User: The target is a periplasmic heavy metal sensor from Acidobacteriaceae, possibly just one domain of it, and the binder is a nanobody.

Target: MTGNSTASGSSSGSGVQFGPPRRWWDDKSAMKTVGISSEQKKNMDAIFDANKPAILSSYQSFLKEQSKLSAISKNSQADKASLFAQIDAVNQARASLQKTVAQMYLEIRQVMSSQQIEKLEKLQ

Starting nanobody: QVQLQESGGGLVQPGGSLRLSCSASGSISSDDNMGWYRQALGKQRELVANIFGGWLILYIDSVKGRFTISRDNAKNMVYLQMNSLKPEDTAVYFCNAQVSIRRASGYFRTYWGQGTQVTVSS

Predicted starting complex, target first:
Amino acid sequence: MTGNSTASGSSSGSGVQFGPPRRWWDDKSAMKTVGISSEQKKNMDAIFDANKPAILSSYQSFLKEQSKLSAISKNSQADKASLFAQIDAVNQARASLQKTVAQMYLEIRQVMSSQQIEKLEKLQ
Amino acid sequence: QVQLQESGGGLVQPGGSLRLSCSASGSISSDDNMGWYRQALGKQRELVANIFGGWLILYIDSVKGRFTISRDNAKNMVYLQMNSLKPEDTAVYFCNAQVSIRRASGYFRTYWGQGTQVTVSS
């Protein structure tokens, strides 16, 4: 194991990371396995397009807060209060991003049957 | 289990061009994320460019207009065309893949290549 914990704003290694959502319904194999119709895909595309601005805005805010935290971490003059406030800001931005992504995926589920949802969950 | 292999690094004069390539193999799909990061000597690794799920391309400000990321899904390749290179671009460049843990979530696992050196001599 190389053990490289790499640069700020990126993580090398084995951790689970949160980031921009995947458009799983663009994958032909997933579409076929889940049984997504052309009409359902069109509706999913429209749902994604409607949610995209909020997702992008929350992602950009998250990246900005992470960058600020990285800068504080390099500053030998940083005080405890500034560091803790920035950790809180990163976590709040992460939560906002999680909510915008969750909102989109909840809407995607609403155009699917329960059988399709079960198949999606088994795909992993 | 994703394996990434970079190529195309080298020594180039300021103003020159290089094209980096990254070959991906293993459990990766066309809608997973791929990109390039770089690490200069004594610096932390930084994002250069990402293609997120085929719907978003991001660049850091210092490379906008000079670098272009592209992806060939049929070959599982990602490329970084670097034009108008500057001494400040000197770094080891790493290919990166972000593979979703679950399809209907925003959680992913990150994979890295070994890196390829780009040196822009002043």

Where is the site?

Advisor: It spans the target's N-terminal loop, including V16 to R23, and helical residues such as W24, K52, Y59, Y105 and L123. Numbering is sequential along each chain, not an antibody scheme. Every structure and outcome here is a computed prediction, not a laboratory measurement.

User: Each step makes replacements in the incumbent, the best nanobody so far. What does D31->E/D32->E/F52->L/S100->R do?

Advisor: Predicted affinity decreases sharply, and the variant has no reliable placement. In the incumbent, D31 and D32 of CDR1 form salt bridges with target R22, which S100 of CDR3 also touches, while F52 of CDR2 rests on target P20 and Y59. The new arginine might repel target R22, but no replacement is isolated.

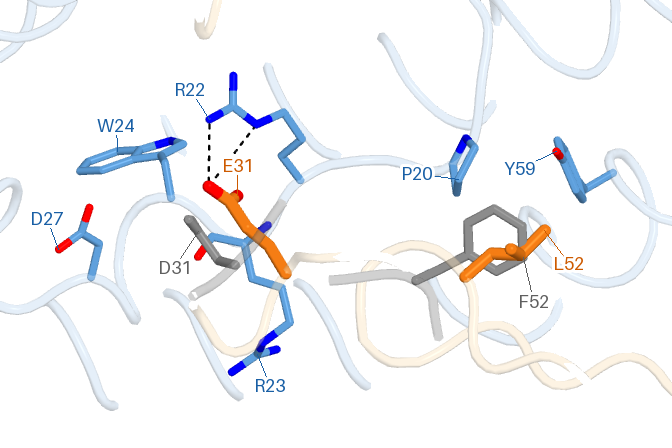
D31->E and F52->L near target P20, R22 and Y59, with old side chains gray, new ones orange and target residues blue. Dashes in these pictures mark polar contacts in a single prediction; the text counts only contacts that most of the models share.

User: What about S29->A/S100->G/R103->I/Y107->V?

Advisor: It underperforms in silico, with an uncertain pose. Binder S29 is peripheral, but S100 touches target R22, R103 pairs with target D27, and Y107 lies against target V16 and F18 while hydrogen-bonding to Q98. Valine lacks that ring and hydroxyl, though any of the replacements could contribute.

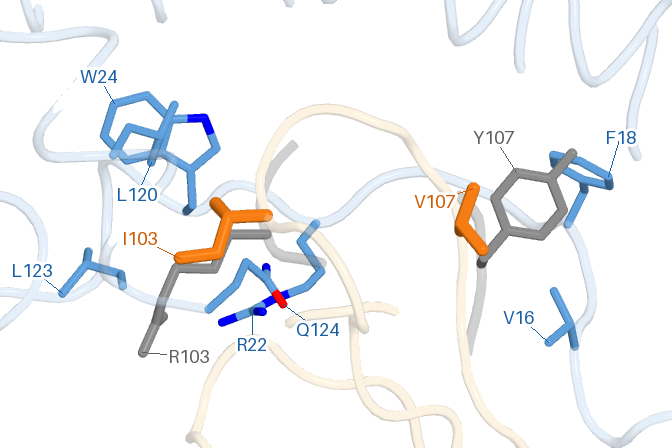
R103->I and Y107->V beside target V16, F18, W24 and L123.

User: And A104->P, in CDR3?

Advisor: The variant is predicted to bind far more weakly. The incumbent's alanine sits against target Y105, whereas the proline version cannot be placed with confidence. Proline restricts the backbone and removes an amide hydrogen, so it may distort the loop.

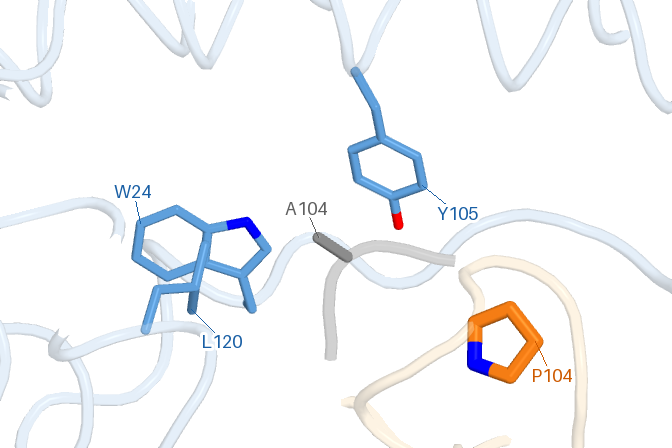
A104->P laid onto the earlier design's pose, near target W24, Y105 and L120.

User: How does S29->T/R103->F/Y107->P/F108->Y fare?

Advisor: Predicted affinity is much lower, and no dependable pose emerges. Phenylalanine cannot keep the binder's R103 salt bridge to target D27. Proline removes the Y107 ring and could bend the chain beside F108, whose backbone bonds to that of target Q17. These effects cannot be separated.

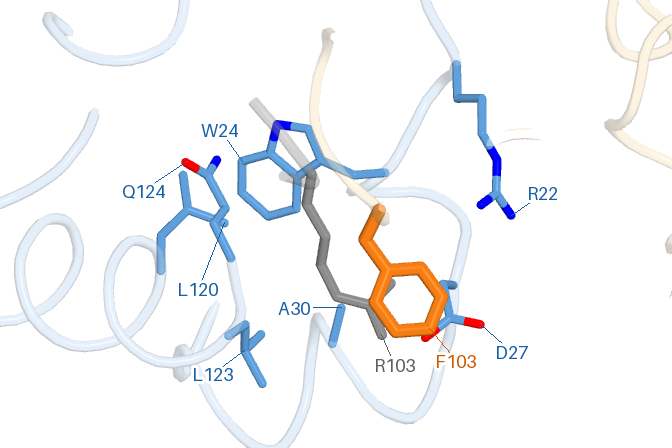
R103->F among target R22, W24, D27 and L123.

User: What happens with I101->V, in CDR3?

Advisor: Predicted affinity is essentially unchanged. The shorter valine loses isoleucine's contact with target V16, while binder T110 gains a hydrogen bond to target Q17. Either the contact matters little or the new bond offsets it. The incumbent stays.

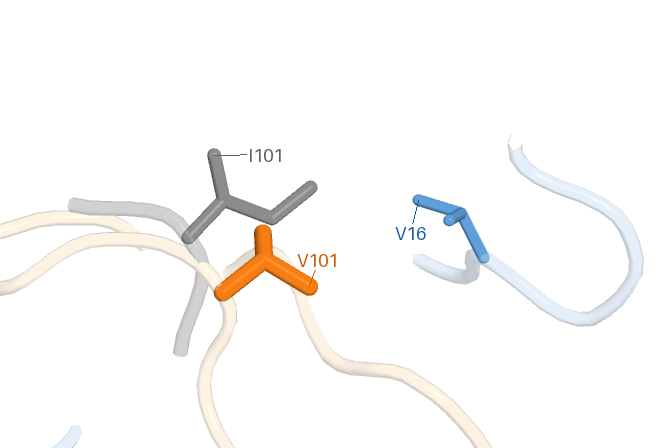
I101->V next to target V16.

User: And L56->R, in CDR2?

Advisor: This is expected to reduce affinity greatly. The binder's leucine meets the target's own L56 in a hydrophobic contact, and with arginine the pose becomes unreliable. A positive charge probably suits neither that leucine nor nearby target K52.

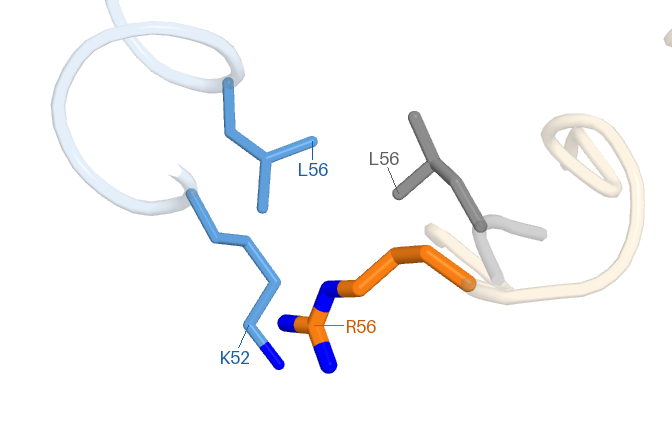
L56->R beside target K52 and L56.

User: What comes of G53->P/R103->G/Y107->W/F108->L?

Advisor: It underperforms badly in silico, without a trustworthy pose. Binder G53 has no lasting target contact, though proline could reshape CDR2. In CDR3, glycine strips away the side chain facing target W24, L120 and L123, and both aromatics lying along target V16 to G19 change. No single cause can be assigned.

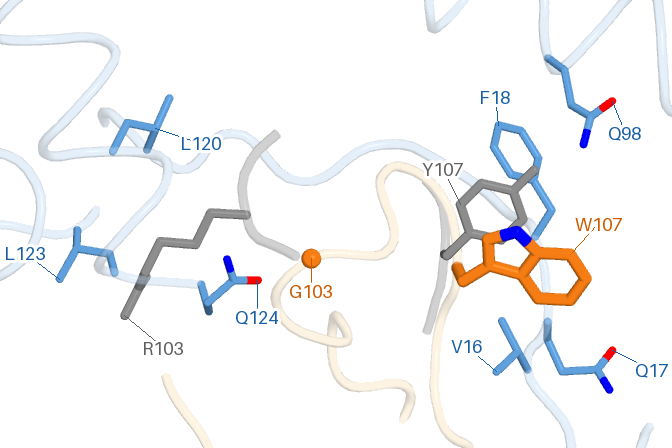
R103->G and Y107->W laid onto the earlier design's pose, near target V16, F18, Q98 and L123.

User: What about R103->I/R109->E, both in CDR3?

Advisor: Predicted affinity decreases. Isoleucine keeps contact with target W24, L120 and L123 and reaches Q124, but gives up the salt bridge to target D27 and the backbone bond to target Y105. Binder R109 only grazes target G15 and V16, and glutamate makes no lasting contact. Binder W55 also loses its packing on target P21. Either replacement could be responsible.

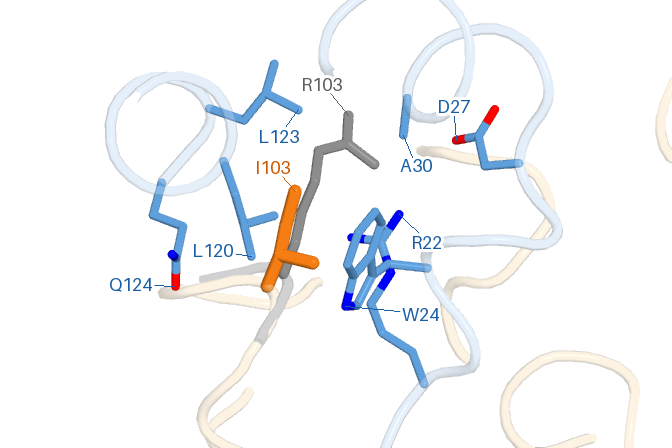
R103->I near target W24, D27, L120, L123 and Q124.

User: How does D31->G/S100->T/Y107->P/F108->W do?

Advisor: It is predicted to bind much more weakly, and its position on the target is unresolved. Glycine removes the binder's D31 salt bridge to target R22, while proline and tryptophan alter the stretch following target V16 to G19. Both variants with Y107->P fare poorly, but each carries other replacements.

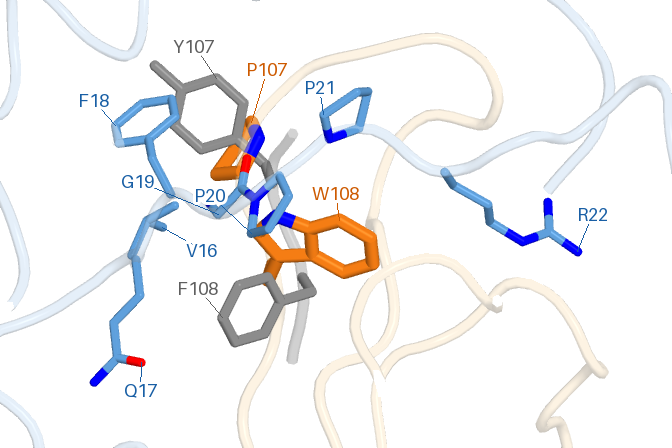
F108->W and Y107->P along target V16 to R22.

User: And W55->I/L58->I/I101->E/R102->G?

Advisor: Predicted affinity is far lower, with no convincing pose. In the incumbent, W55 spreads across target P20, P21, R23, F48, K52 and L56, L58 skims target Y59 and L63, and R102 pairs with target E121. Glutamate puts a charge where I101 meets hydrophobic target V16, which may be costly, but the cause remains open.

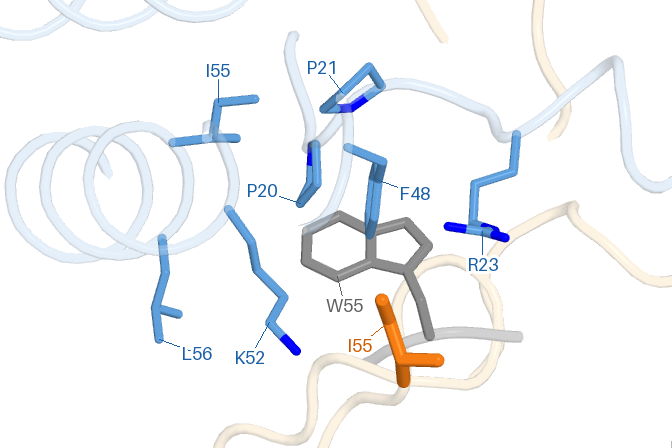
W55->I among target P20, P21, F48, K52 and L56.

User: What does D31->Y do in CDR1?

Advisor: Predicted affinity stays about level, so it is not kept. Aspartate pairs with target R22 but sits near the like charge of target D27, whereas tyrosine simply leans on D27. Losing an attraction and a repulsion together may roughly cancel out.

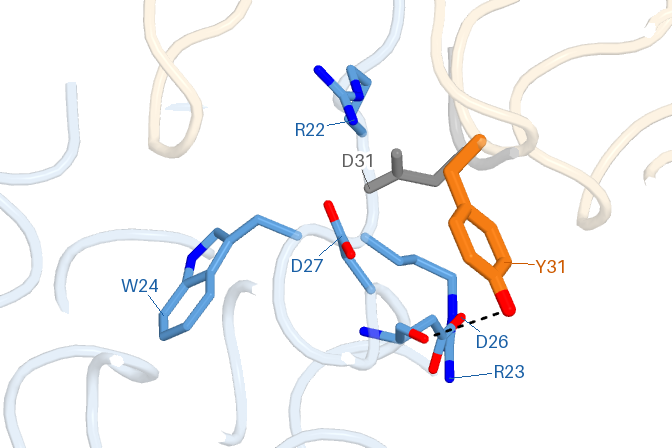
D31->Y near target R22 and D27.

User: And F108->V, in CDR3?

Advisor: This is expected to reduce affinity, and the pose turns uncertain. Phenylalanine covers target Q17, F18 and G19 while bonding backbone to backbone with Q17. Valine is probably too small to cover that stretch, which suggests a role for the ring itself.

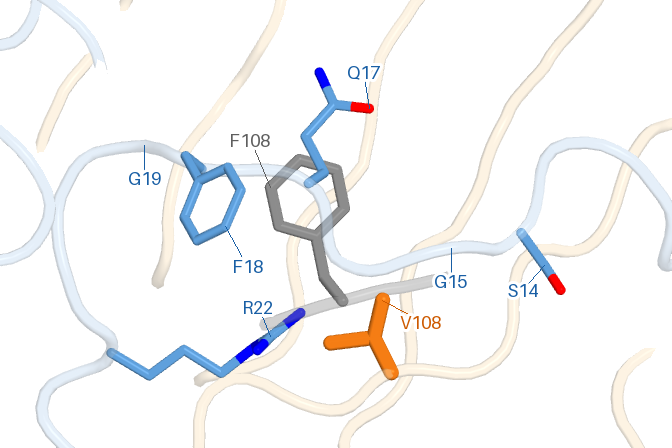
F108->V beside target Q17, F18 and G19.

User: What about S29->R/S100->Y/I101->V/R102->G?

Advisor: Predicted affinity increases, making this the new incumbent. Where serine only touches target R22, binder Y100 lies against P21 and R22 and hydrogen-bonds to the P20 backbone. Binder R29 gains a salt bridge with target D27, although it approaches the positive R22. Glycine gives up the binder's R102 salt bridge to target E121, and V101 only brushes target V16. The new ring and charge pair are plausible contributors, but neither is tested alone.

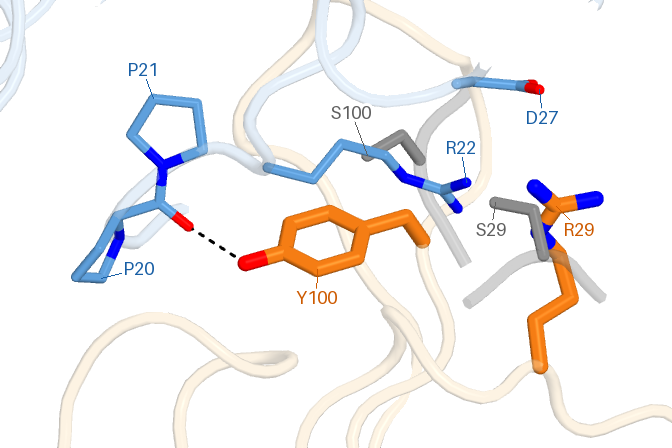
S100->Y and S29->R near target P20, P21, R22 and D27.

User: On that incumbent, how does R103->I/F108->Y fare?

Advisor: It outperforms in silico, and both replacements carry forward. Binder R103 here pairs with target D27 and touches L123, whereas isoleucine nestles against target W24, L120, L123 and Q124, a largely hydrophobic patch. Binder Y108 keeps phenylalanine's contacts.

R103->I also appears in earlier variants that underperform in silico, so context seems to matter. Perhaps binder R29 now satisfies target D27, freeing position 103 to be hydrophobic. The accompanying replacements differ too, so that is only an inference.

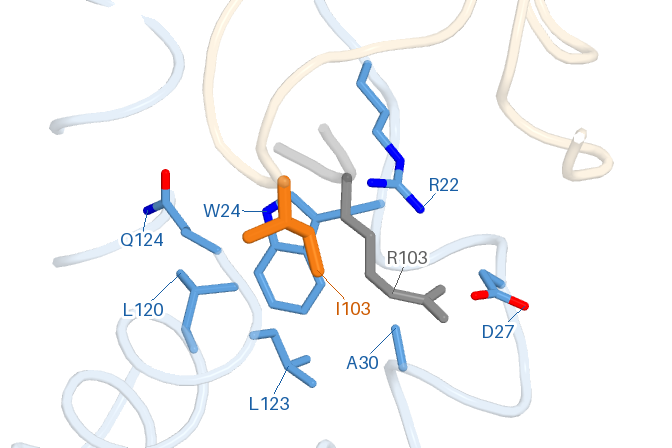
R103->I among target W24, D27, L120 and L123.

User: What happens with W55->G, in CDR2?

Advisor: The variant is predicted to bind more tightly and becomes the incumbent. Tryptophan's broad contact with target P20, P21, R23, F48, K52 and L56 disappears, leaving glycine just grazing K52. Its neighbors engage instead: the binder's G54 backbone bonds to target K52, binder L56 touches that lysine, and binder L58 meets target L56. Glycine's small size and flexibility may let CDR2 settle against the helix, in a way the bulkier tryptophan or isoleucine would not.

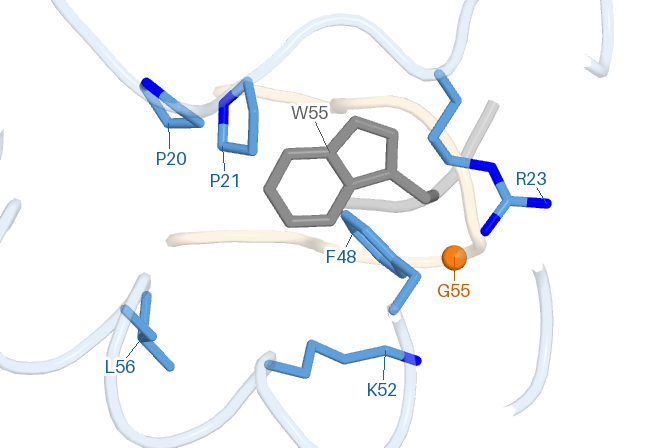
W55->G near target P20, P21, F48, K52 and L56.

User: And G55->W/G106->A?

Advisor: Predicted affinity is lower, so the incumbent stands. Tryptophan regains target P20, R23, F48 and K52, but the contacts just gained by binder G54, L56 and L58 vanish. In CDR3, A106 keeps glycine's backbone bond to target G19 and adds packing on F18 and P21. The preceding step points to the tryptophan as a likely cost, while alanine's own effect is unknown.

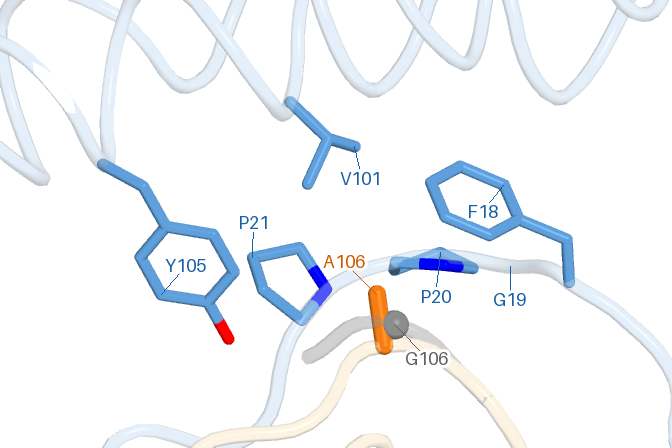
G106->A beside target F18, G19, P21 and Y105.

User: Which design is best overall?

Advisor: The one carrying S29->R/W55->G/S100->Y/I101->V/R102->G/R103->I/F108->Y. Its predicted affinity is far higher than the starting nanobody's, and its modelled interface is confident.

Final nanobody: QVQLQESGGGLVQPGGSLRLSCSASGSIRSDDNMGWYRQALGKQRELVANIFGGGLILYIDSVKGRFTISRDNAKNMVYLQMNSLKPEDTAVYFCNAQVYVGIASGYYRTYWGQGTQVTVSS

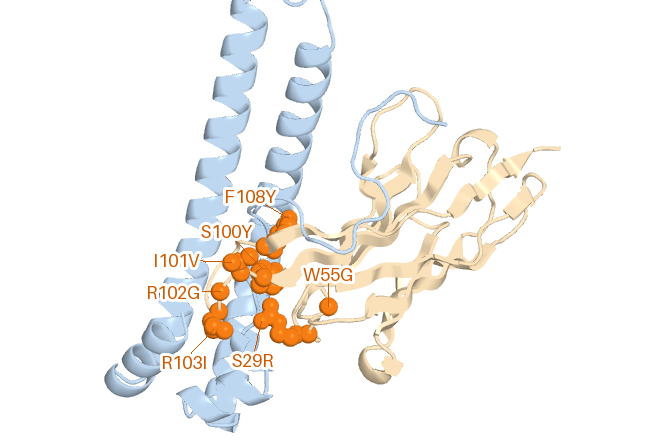
The whole final complex, with the target pale blue, the binder pale orange and side chains that differ from the start as orange spheres.

User: So what does this target want from a binder?

Advisor: The predictions favor a CDR3 that follows the target's N-terminal loop, with backbone bonds from binder S105, G106, Y108 and T110 to target R22, G19, Q17 and S14. Aromatic side chains line it: Y100 on target P20 to R22, Y107 on target V16 and F18, and Y108 on target Q17 to G19, also hydrogen-bonding to target Y59. In the final context, binder I103 suits the hydrophobic patch of target W24, L120 and L123.

In CDR2, they favor glycine at 55, with binder F52, L56 and L58 supplying hydrophobic contact around target L56 and Y59. CDR1 looks more tolerant: binder D31 pairs with target R22 but can be exchanged for tyrosine in the starting design, and R29's salt bridge to target D27 does not persist in the final model.

They disfavor proline at binder position 104, arginine at 56 and valine at 108. They also caution against keeping a bulky residue such as W55 merely because it touches so much of the target.